Designing a nanobody against PrpR

The surface considered here is made of helices and their adjoining loops, and it mixes charged and nonpolar side chains. It belongs to PrpR, the methylcitrate-responsive transcriptional regulator from Bacillales.

Target sequence: MIKPTFDPMPLRAQAVSILKEAIISGELHDGEVMTERTILEKYNIGKTPFREAIQTLEAEGWVKKIPYKGTFVTPLTEKGIHDLFELRLYLETSILKHWQRECSPKALHELNKIQKEMEKSSALLTPEVFMQWDKDFHQVIYHSTLNDRIIAIYDQIKDHIRRIGLRVIHHEQRREEVIQEHRAILTGLTNGRAEEAMEQHLLKQKATFLKLLSLETNNPTQQRKDQQ

Starting nanobody (VHH) sequence: QVQLQESGGGLVQSGGSLRLSCAASRNILYLNAMGWYRQAPGNQRELVASIGFPGRTNYVDSVKGRFTISRDIAENTVYLQMNSLNPEDTAVYYCKGLKVGGGELYEYWGKGTQVTVSS

Predicted structure:
Amino acid sequence: MIKPTFDPMPLRAQAVSILKEAIISGELHDGEVMTERTILEKYNIGKTPFREAIQTLEAEGWVKKIPYKGTFVTPLTEKGIHDLFELRLYLETSILKHWQRECSPKALHELNKIQKEMEKSSALLTPEVFMQWDKDFHQVIYHSTLNDRIIAIYDQIKDHIRRIGLRVIHHEQRREEVIQEHRAILTGLTNGRAEEAMEQHLLKQKATFLKLLSLETNNPTQQRKDQQ
Amino acid sequence: QVQLQESGGGLVQSGGSLRLSCAASRNILYLNAMGWYRQAPGNQRELVASIGFPGRTNYVDSVKGRFTISRDIAENTVYLQMNSLNPEDTAVYYCKGLKVGGGELYEYWGKGTQVTVSS
Repeated sequence: MIKPTFDPMPLRAQAVSILKEAIISGELHDGEVMTERTILEKYNIGKTPFREAIQTLEAEGWVKKIPYKGTFVTPLTEKGIHDLFELRLYLETSILKHWQRECSPKALHELNKIQKEMEKSSALLTPEVFMQWDKDFHQVIYHSTLNDRIIAIYDQIKDHIRRIGLRVIHHEQRREEVIQEHRAILTGLTNGRAEEAMEQHLLKQKATFLKLLSLETNNPTQQRKDQQ
Repeated sequence: QVQLQESGGGLVQSGGSLRLSCAASRNILYLNAMGWYRQAPGNQRELVASIGFPGRTNYVDSVKGRFTISRDIAENTVYLQMNSLNPEDTAVYYCKGLKVGGGELYEYWGKGTQVTVSS
């Protein structure tokens, strides 16, 4: 006897969601080959929804299809991080340069609400929850432009930012630094220094991500050589 | 909306083992985190163990080495293997899931399952 279950999403959309979260979380490793057999066994995703999901995931930059070789998780690279943060620096500092505090009371309210949640400690799942809050904080800033092109850019990059963040934001000190950096941005929205505060925040995030990525690639004795 | 359902509780002798299960109504990767809490009579509900991503686990000191949290993504289930149980572990055990989205924190709780450890 099977209990009724309800899932409002089509199977393709479910497969995209599951596989994207698996890549973001690192359950599917950088460069890992994704086969129909292993994806069915690990995620209970059938052949057709898998093939359809791969089209979306490739278009969004999560996987690469290599003809006759297979589908592979797109690895994070130093260049990818440089390119992403260059884009963010251009857009996010410009958004805040043109910020009109009298014209954005809803956005300011939402940012303050998110900031208060980030300042609360949760012992359960601080890195994962924190990165989701960080995503929502920046989302408010992009959406405040009411520019559909700018909003669409954030929708394309937000989960890539989260993927990068989850690999490196396990230290309470860095989480506390981000909280202070966000507070500086909020204060800057009222005193005219938000552009500078965002620039400093993004430069610090970029440097932290690149440093930790460099440590992962330059420390081979701790990596896969102990797997025997 | 996510529904969580615990199972596997019961009565066990001191030194024994139990395995709790928490079945989710959606794929568990939809949730940002899952964990187990417990509440003994007269006490506040307290964290026991949590599992985040990529499968990162955390335990309260009193259960380290005795309890193991794990997950099965294909079955949408999180487990708590409890070994070397003692009477102090007697409590109602609750599964919790967390989701952050749209500037909101959503908490999902199961109904709880009783674990009783006799001396």

All structures and binding outcomes here are computed, not measured. Residues are numbered sequentially along each chain, not by an antibody scheme. Each candidate is built from and compared with the current lead, the best design so far, which is initially the starting nanobody.

The starting nanobody has no reliable placement on PrpR, so its contacts cannot be assigned. What does N27T + S50Q, in CDR1 and CDR2, do?

Result: The pair is predicted to be deleterious and is dropped. The placement stays uncertain, leaving no contacts to explain why.

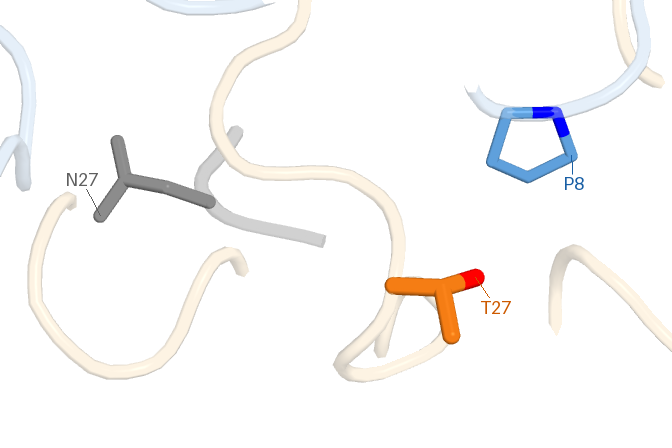
N27T near target P8, with the old binder laid onto the new pose, the old side chain gray, the new orange and the target blue. Dashes in these pictures mark polar contacts in a single prediction; the text counts only contacts that most of the models share.

How does G52V fare, giving a branched side chain to a CDR2 glycine that likewise has no assigned contacts?

Result: It is computed to be unfavorable, and glycine stays. Valine may restrict the loop, but there is still no dependable complex to show this.

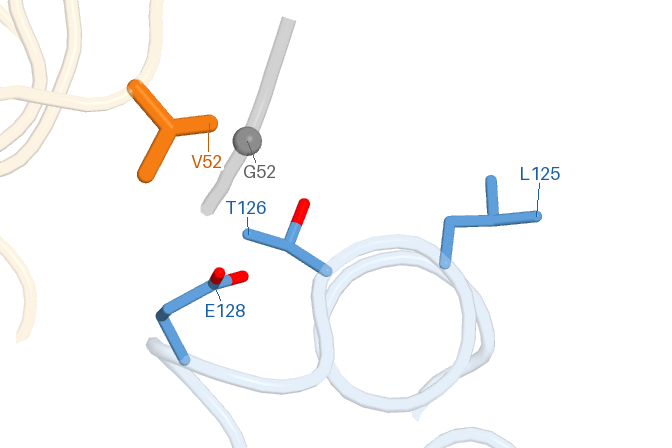
G52V beside target L125, T126 and E128.

What follows from L29Y, which replaces a CDR1 leucine, its partners unknown, with an aromatic residue?

Result: The change is predicted to improve binding greatly, and this candidate becomes the current lead. The nanobody now has a defined placement, with Y29 lying against target I18, E21 and A22 and hydrogen bonding to target E27. The broad ring probably anchors CDR1 on this helix better than leucine can.

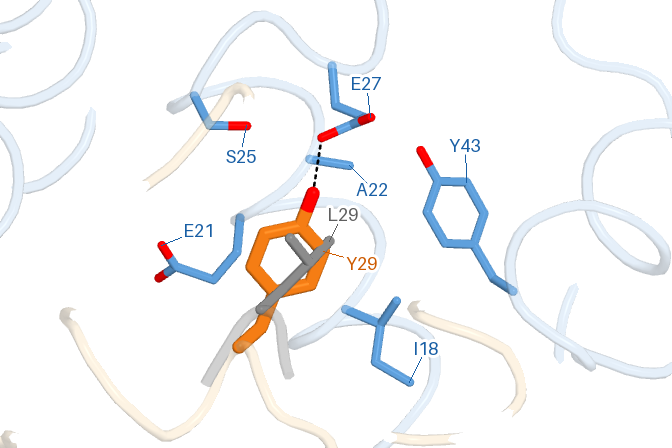
L29Y among target I18, E21, A22, E27 and Y43.

Binder Y29 holds those contacts, while A33, also in CDR1, only grazes target L124, T126 and V129. What does Y29L + A33G do?

Result: This candidate is far less likely to bind, by the model, and loses its defined placement. Removing the ring is the likely cause, given the earlier leucine designs, though A33G may contribute.

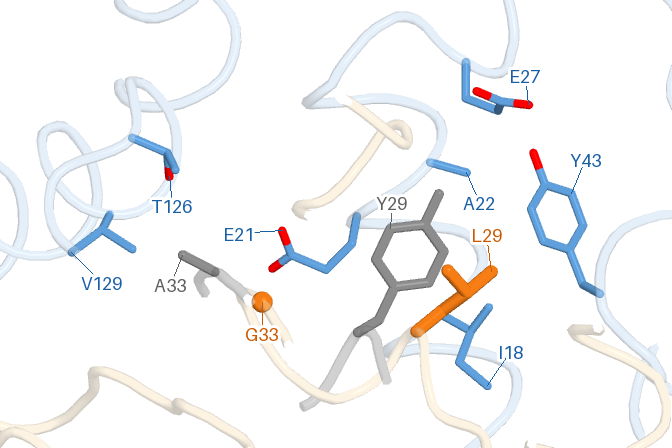
Y29L + A33G with target I18, E21, A22, T126 and V129.

In CDR3, V100 rests against target Q132 and W133. How does V100H compare?

Result: It is predicted to be strongly deleterious, and no reliable complex emerges. The larger, more polar histidine may fit poorly where valine meets the tryptophan.

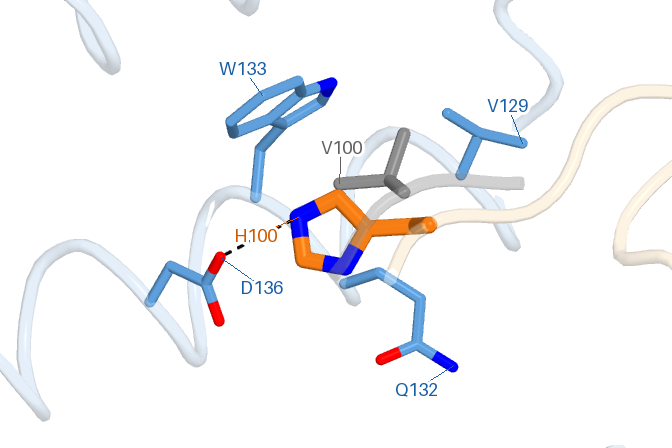
V100H beside target V129, Q132, W133 and D136.

In the current lead, G52 just brushes target E128. What happens with G52Y?

Result: The change is computed to be highly unfavorable. Tyrosine contacts target T126 and E128, but the nanobody shifts. Binder F53 loses its backbone hydrogen bond to target E128, and binder Y29 and Q5 part from target A22 and I2, respectively. Together with G52V, this suggests little room for a side chain here.

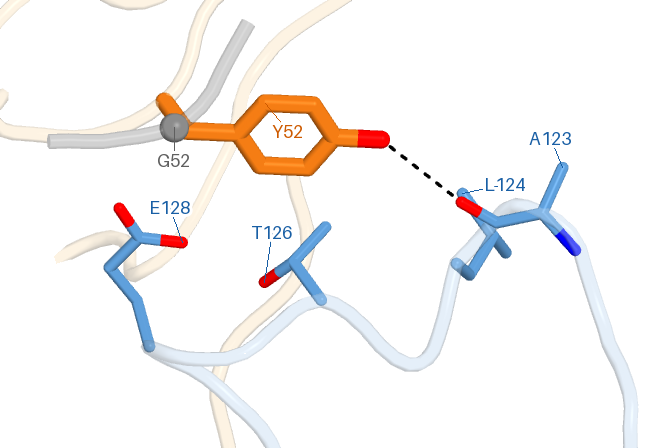
G52Y with target A123, L124, T126 and E128.

Binder Y29 hydrogen bonds to target E27 from its seat on the helix, and E104 in CDR3 forms a salt bridge with target K113. What is the effect of Y29F + E104L?

Result: The pair is predicted to be beneficial, and both changes enter the current lead. F29 lacks the hydrogen bond but keeps target I18, E21 and A22 and adds Y43, while L104 only skims target K113, W133 and D136. Binder F53 takes over target S25 from binder P54 and stops packing against target E128, and binder Q5 leaves target I2. A better seated ring may outweigh the lost polar contacts, but this candidate cannot separate the two changes.

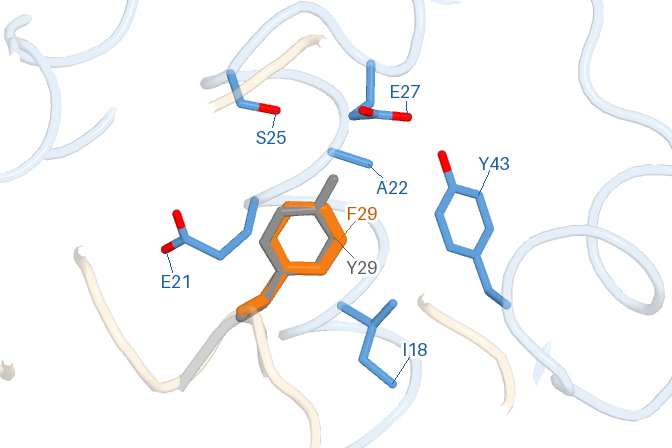
Y29F among target I18, E21, A22, E27 and Y43.

Binder F29 now touches target I18, E21, A22 and Y43. What comes of F29R, which offers a positive charge near the glutamate?

Result: Arginine is predicted to impair binding severely, and the placement becomes uncertain. A flexible, charged chain apparently cannot replace the ring's packing, even with acidic neighbors.

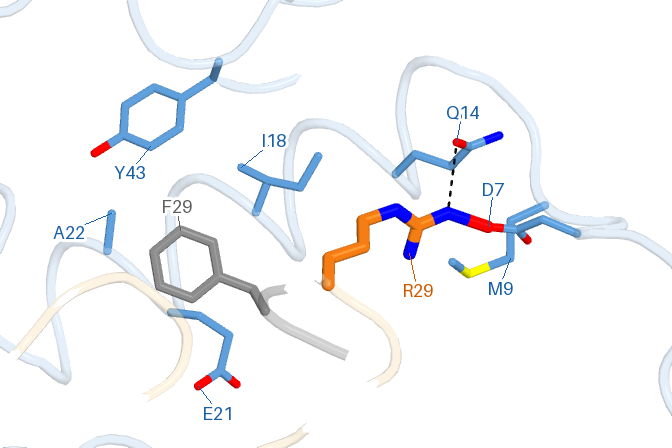
F29R with target residues including I18, E21, A22 and Y43.

N58 in CDR2 has no consistent target contact, while the backbone of G102 in CDR3 hydrogen bonds to target D136. How does N58D + G102D fare?

Result: The pair is computed to be favorable and is carried forward. D58 still has no steady partner. D102 keeps the backbone bond and adds a hydrogen bond to target Q139, although its charge lies close to that of target D136. Binder R56 also loses a salt bridge with target E128. The new bond may offset these costs, but neither change can be credited alone.

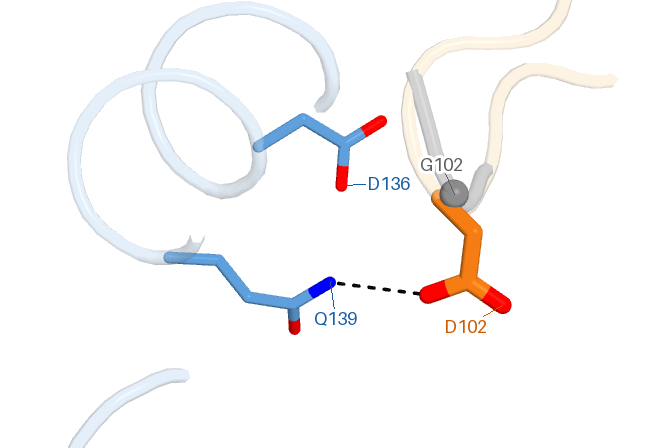
G102D beside target D136 and Q139.

In this current lead, F29 contacts target I18, E21, A22, E27 and Y43. What does adding a hydroxyl through F29Y do?

Result: The candidate is less likely to bind, by the model, so phenylalanine stays. Tyrosine retains all those partners except target E27, which also loses contact with binder F53 and I73. Binder R56 comes near the like charge of target R175. The hydroxyl seems to disturb the packing around target E27.

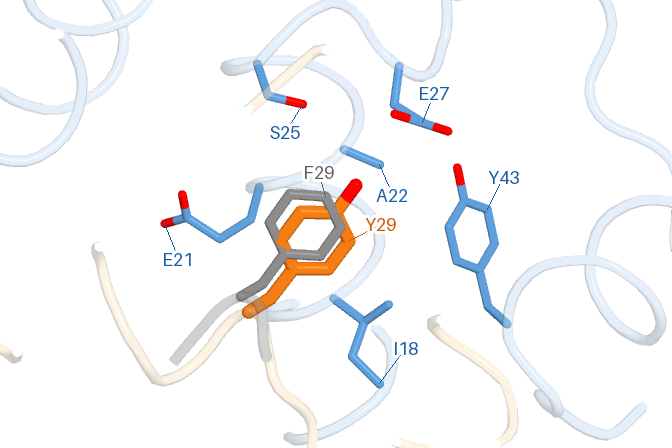
F29Y among target I18, E21, A22, E27 and Y43.

F53 in CDR2 lies against target S25 and E27, and its backbone hydrogen bonds to target E128. How does F53N compare?

Result: It is predicted to be strongly deleterious. Asparagine keeps the backbone bond and touches target S25 and E128, and binder P54 also reaches S25, but the contact with target E27 is gone. The aromatic ring probably supplies packing that a small amide cannot.

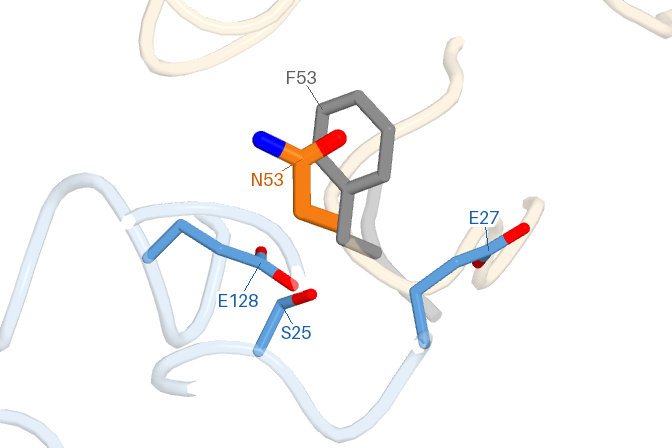
F53N beside target S25, E27 and E128.

Binder N27 in CDR1 touches target I18, and R56 in CDR2 rests on target P127. What does N27V + R56D do?

Result: The pair is computed to be highly unfavorable, with no dependable placement. Aspartate could be repelled by nearby target E128, but either change might be responsible.

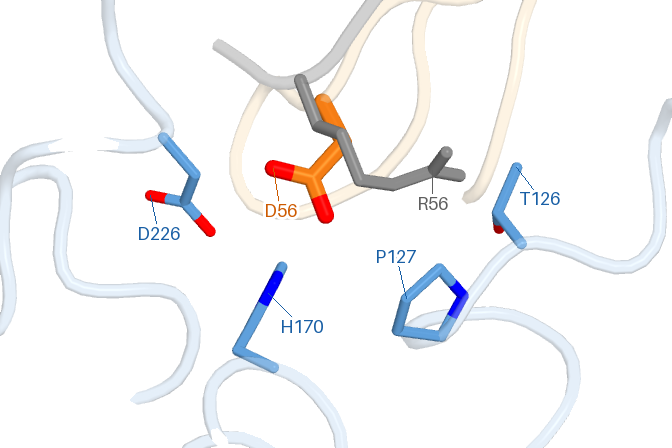
R56D, laid onto the earlier design's pose, with target T126, P127, H170 and D226.

P54 in CDR2 contacts target E27 and Q227, while V100 in CDR3 still meets target Q132 and W133. What follows from P54F + V100G?

Result: By the model, this candidate is much less likely to bind and cannot be placed reliably. Replacing proline may loosen CDR2, and glycine removes the side chain that meets the tryptophan. Their separate effects are unknown.

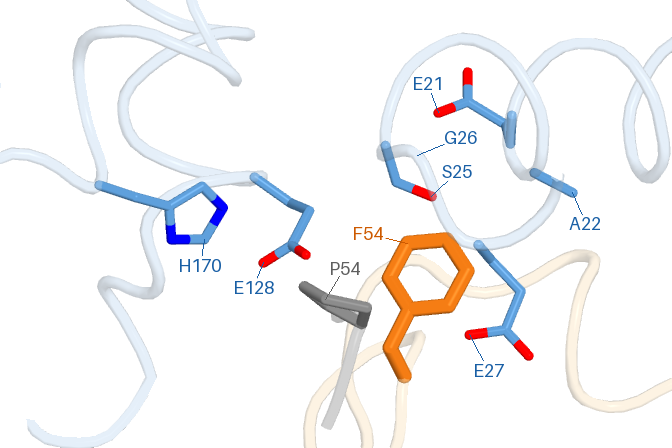
P54F with target residues including S25, G26, E27 and E128.

N32 in CDR1 sits against target V129 and Q132. What is the effect of N32Y?

Result: It is predicted to impair binding sharply, leaving no well-defined complex. Tyrosine may be too bulky for the space beside this helix.

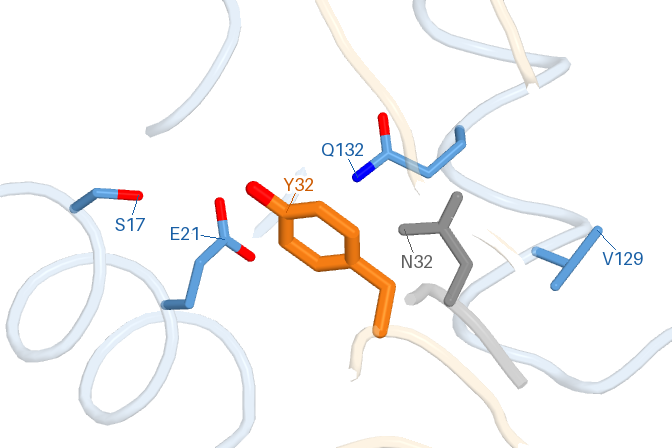
N32Y with target S17, E21, V129 and Q132.

Binder F29 still spans target I18, E21, A22, E27 and Y43. How does the larger ring of F29W fare?

Result: Tryptophan is computed to be very unfavorable. It retains only target I18, E21 and A22. Binder N32 loses target V129, and binder F53 loses target S25 and E27, although binder P54 gains S25. The extra bulk probably pushes neighboring residues out of place.

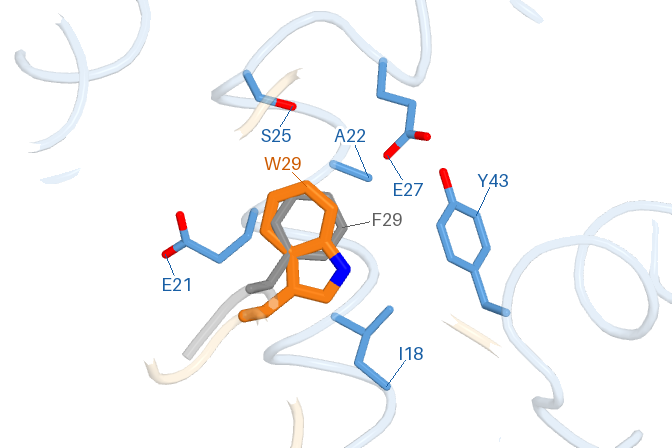
F29W among target I18, E21, A22, E27 and Y43.

The best design overall carries L29F + N58D + G102D + E104L. It is predicted to be far more likely to bind than the starting nanobody, with moderate confidence in its modelled interface.

Final sequence: QVQLQESGGGLVQSGGSLRLSCAASRNIFYLNAMGWYRQAPGNQRELVASIGFPGRTDYVDSVKGRFTISRDIAENTVYLQMNSLNPEDTAVYYCKGLKVGDGLLYEYWGKGTQVTVSS

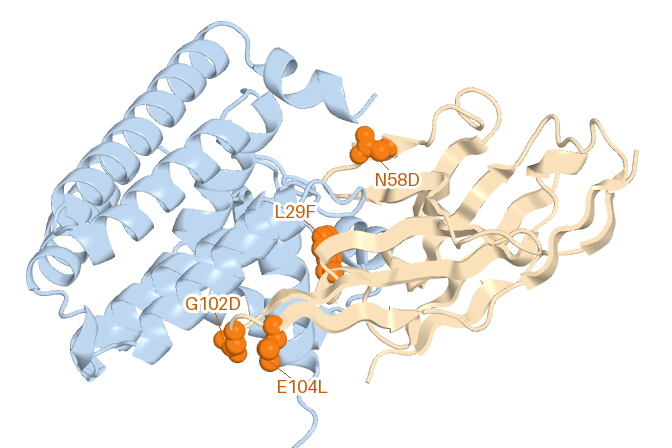
The final complex, with the target pale blue, the binder pale orange and side chains that differ from the start as orange spheres.

The predictions favor, above all, a single aromatic ring at binder position 29, facing the target patch of I18, E21, A22, E27 and Y43. Phenylalanine does best and tyrosine next, while leucine, arginine and tryptophan fall far behind. They also favor aromatic F53 against target S25 and E27, glycine at binder position 52, compact N32 beside target V129, and small, nonpolar V100 against target Q132 and W133.

In the model, the CDR3 backbone hydrogen bonds to target D136, binder Y37, K96 and L98 surround target L124, and framework R71 forms a salt bridge with target E27. Binder D58, D102 and L104 are supported only as members of paired changes. The predictions argue against adding bulk at binder positions 32 and 52, placing histidine at 100, or removing the rings at 29 and 53.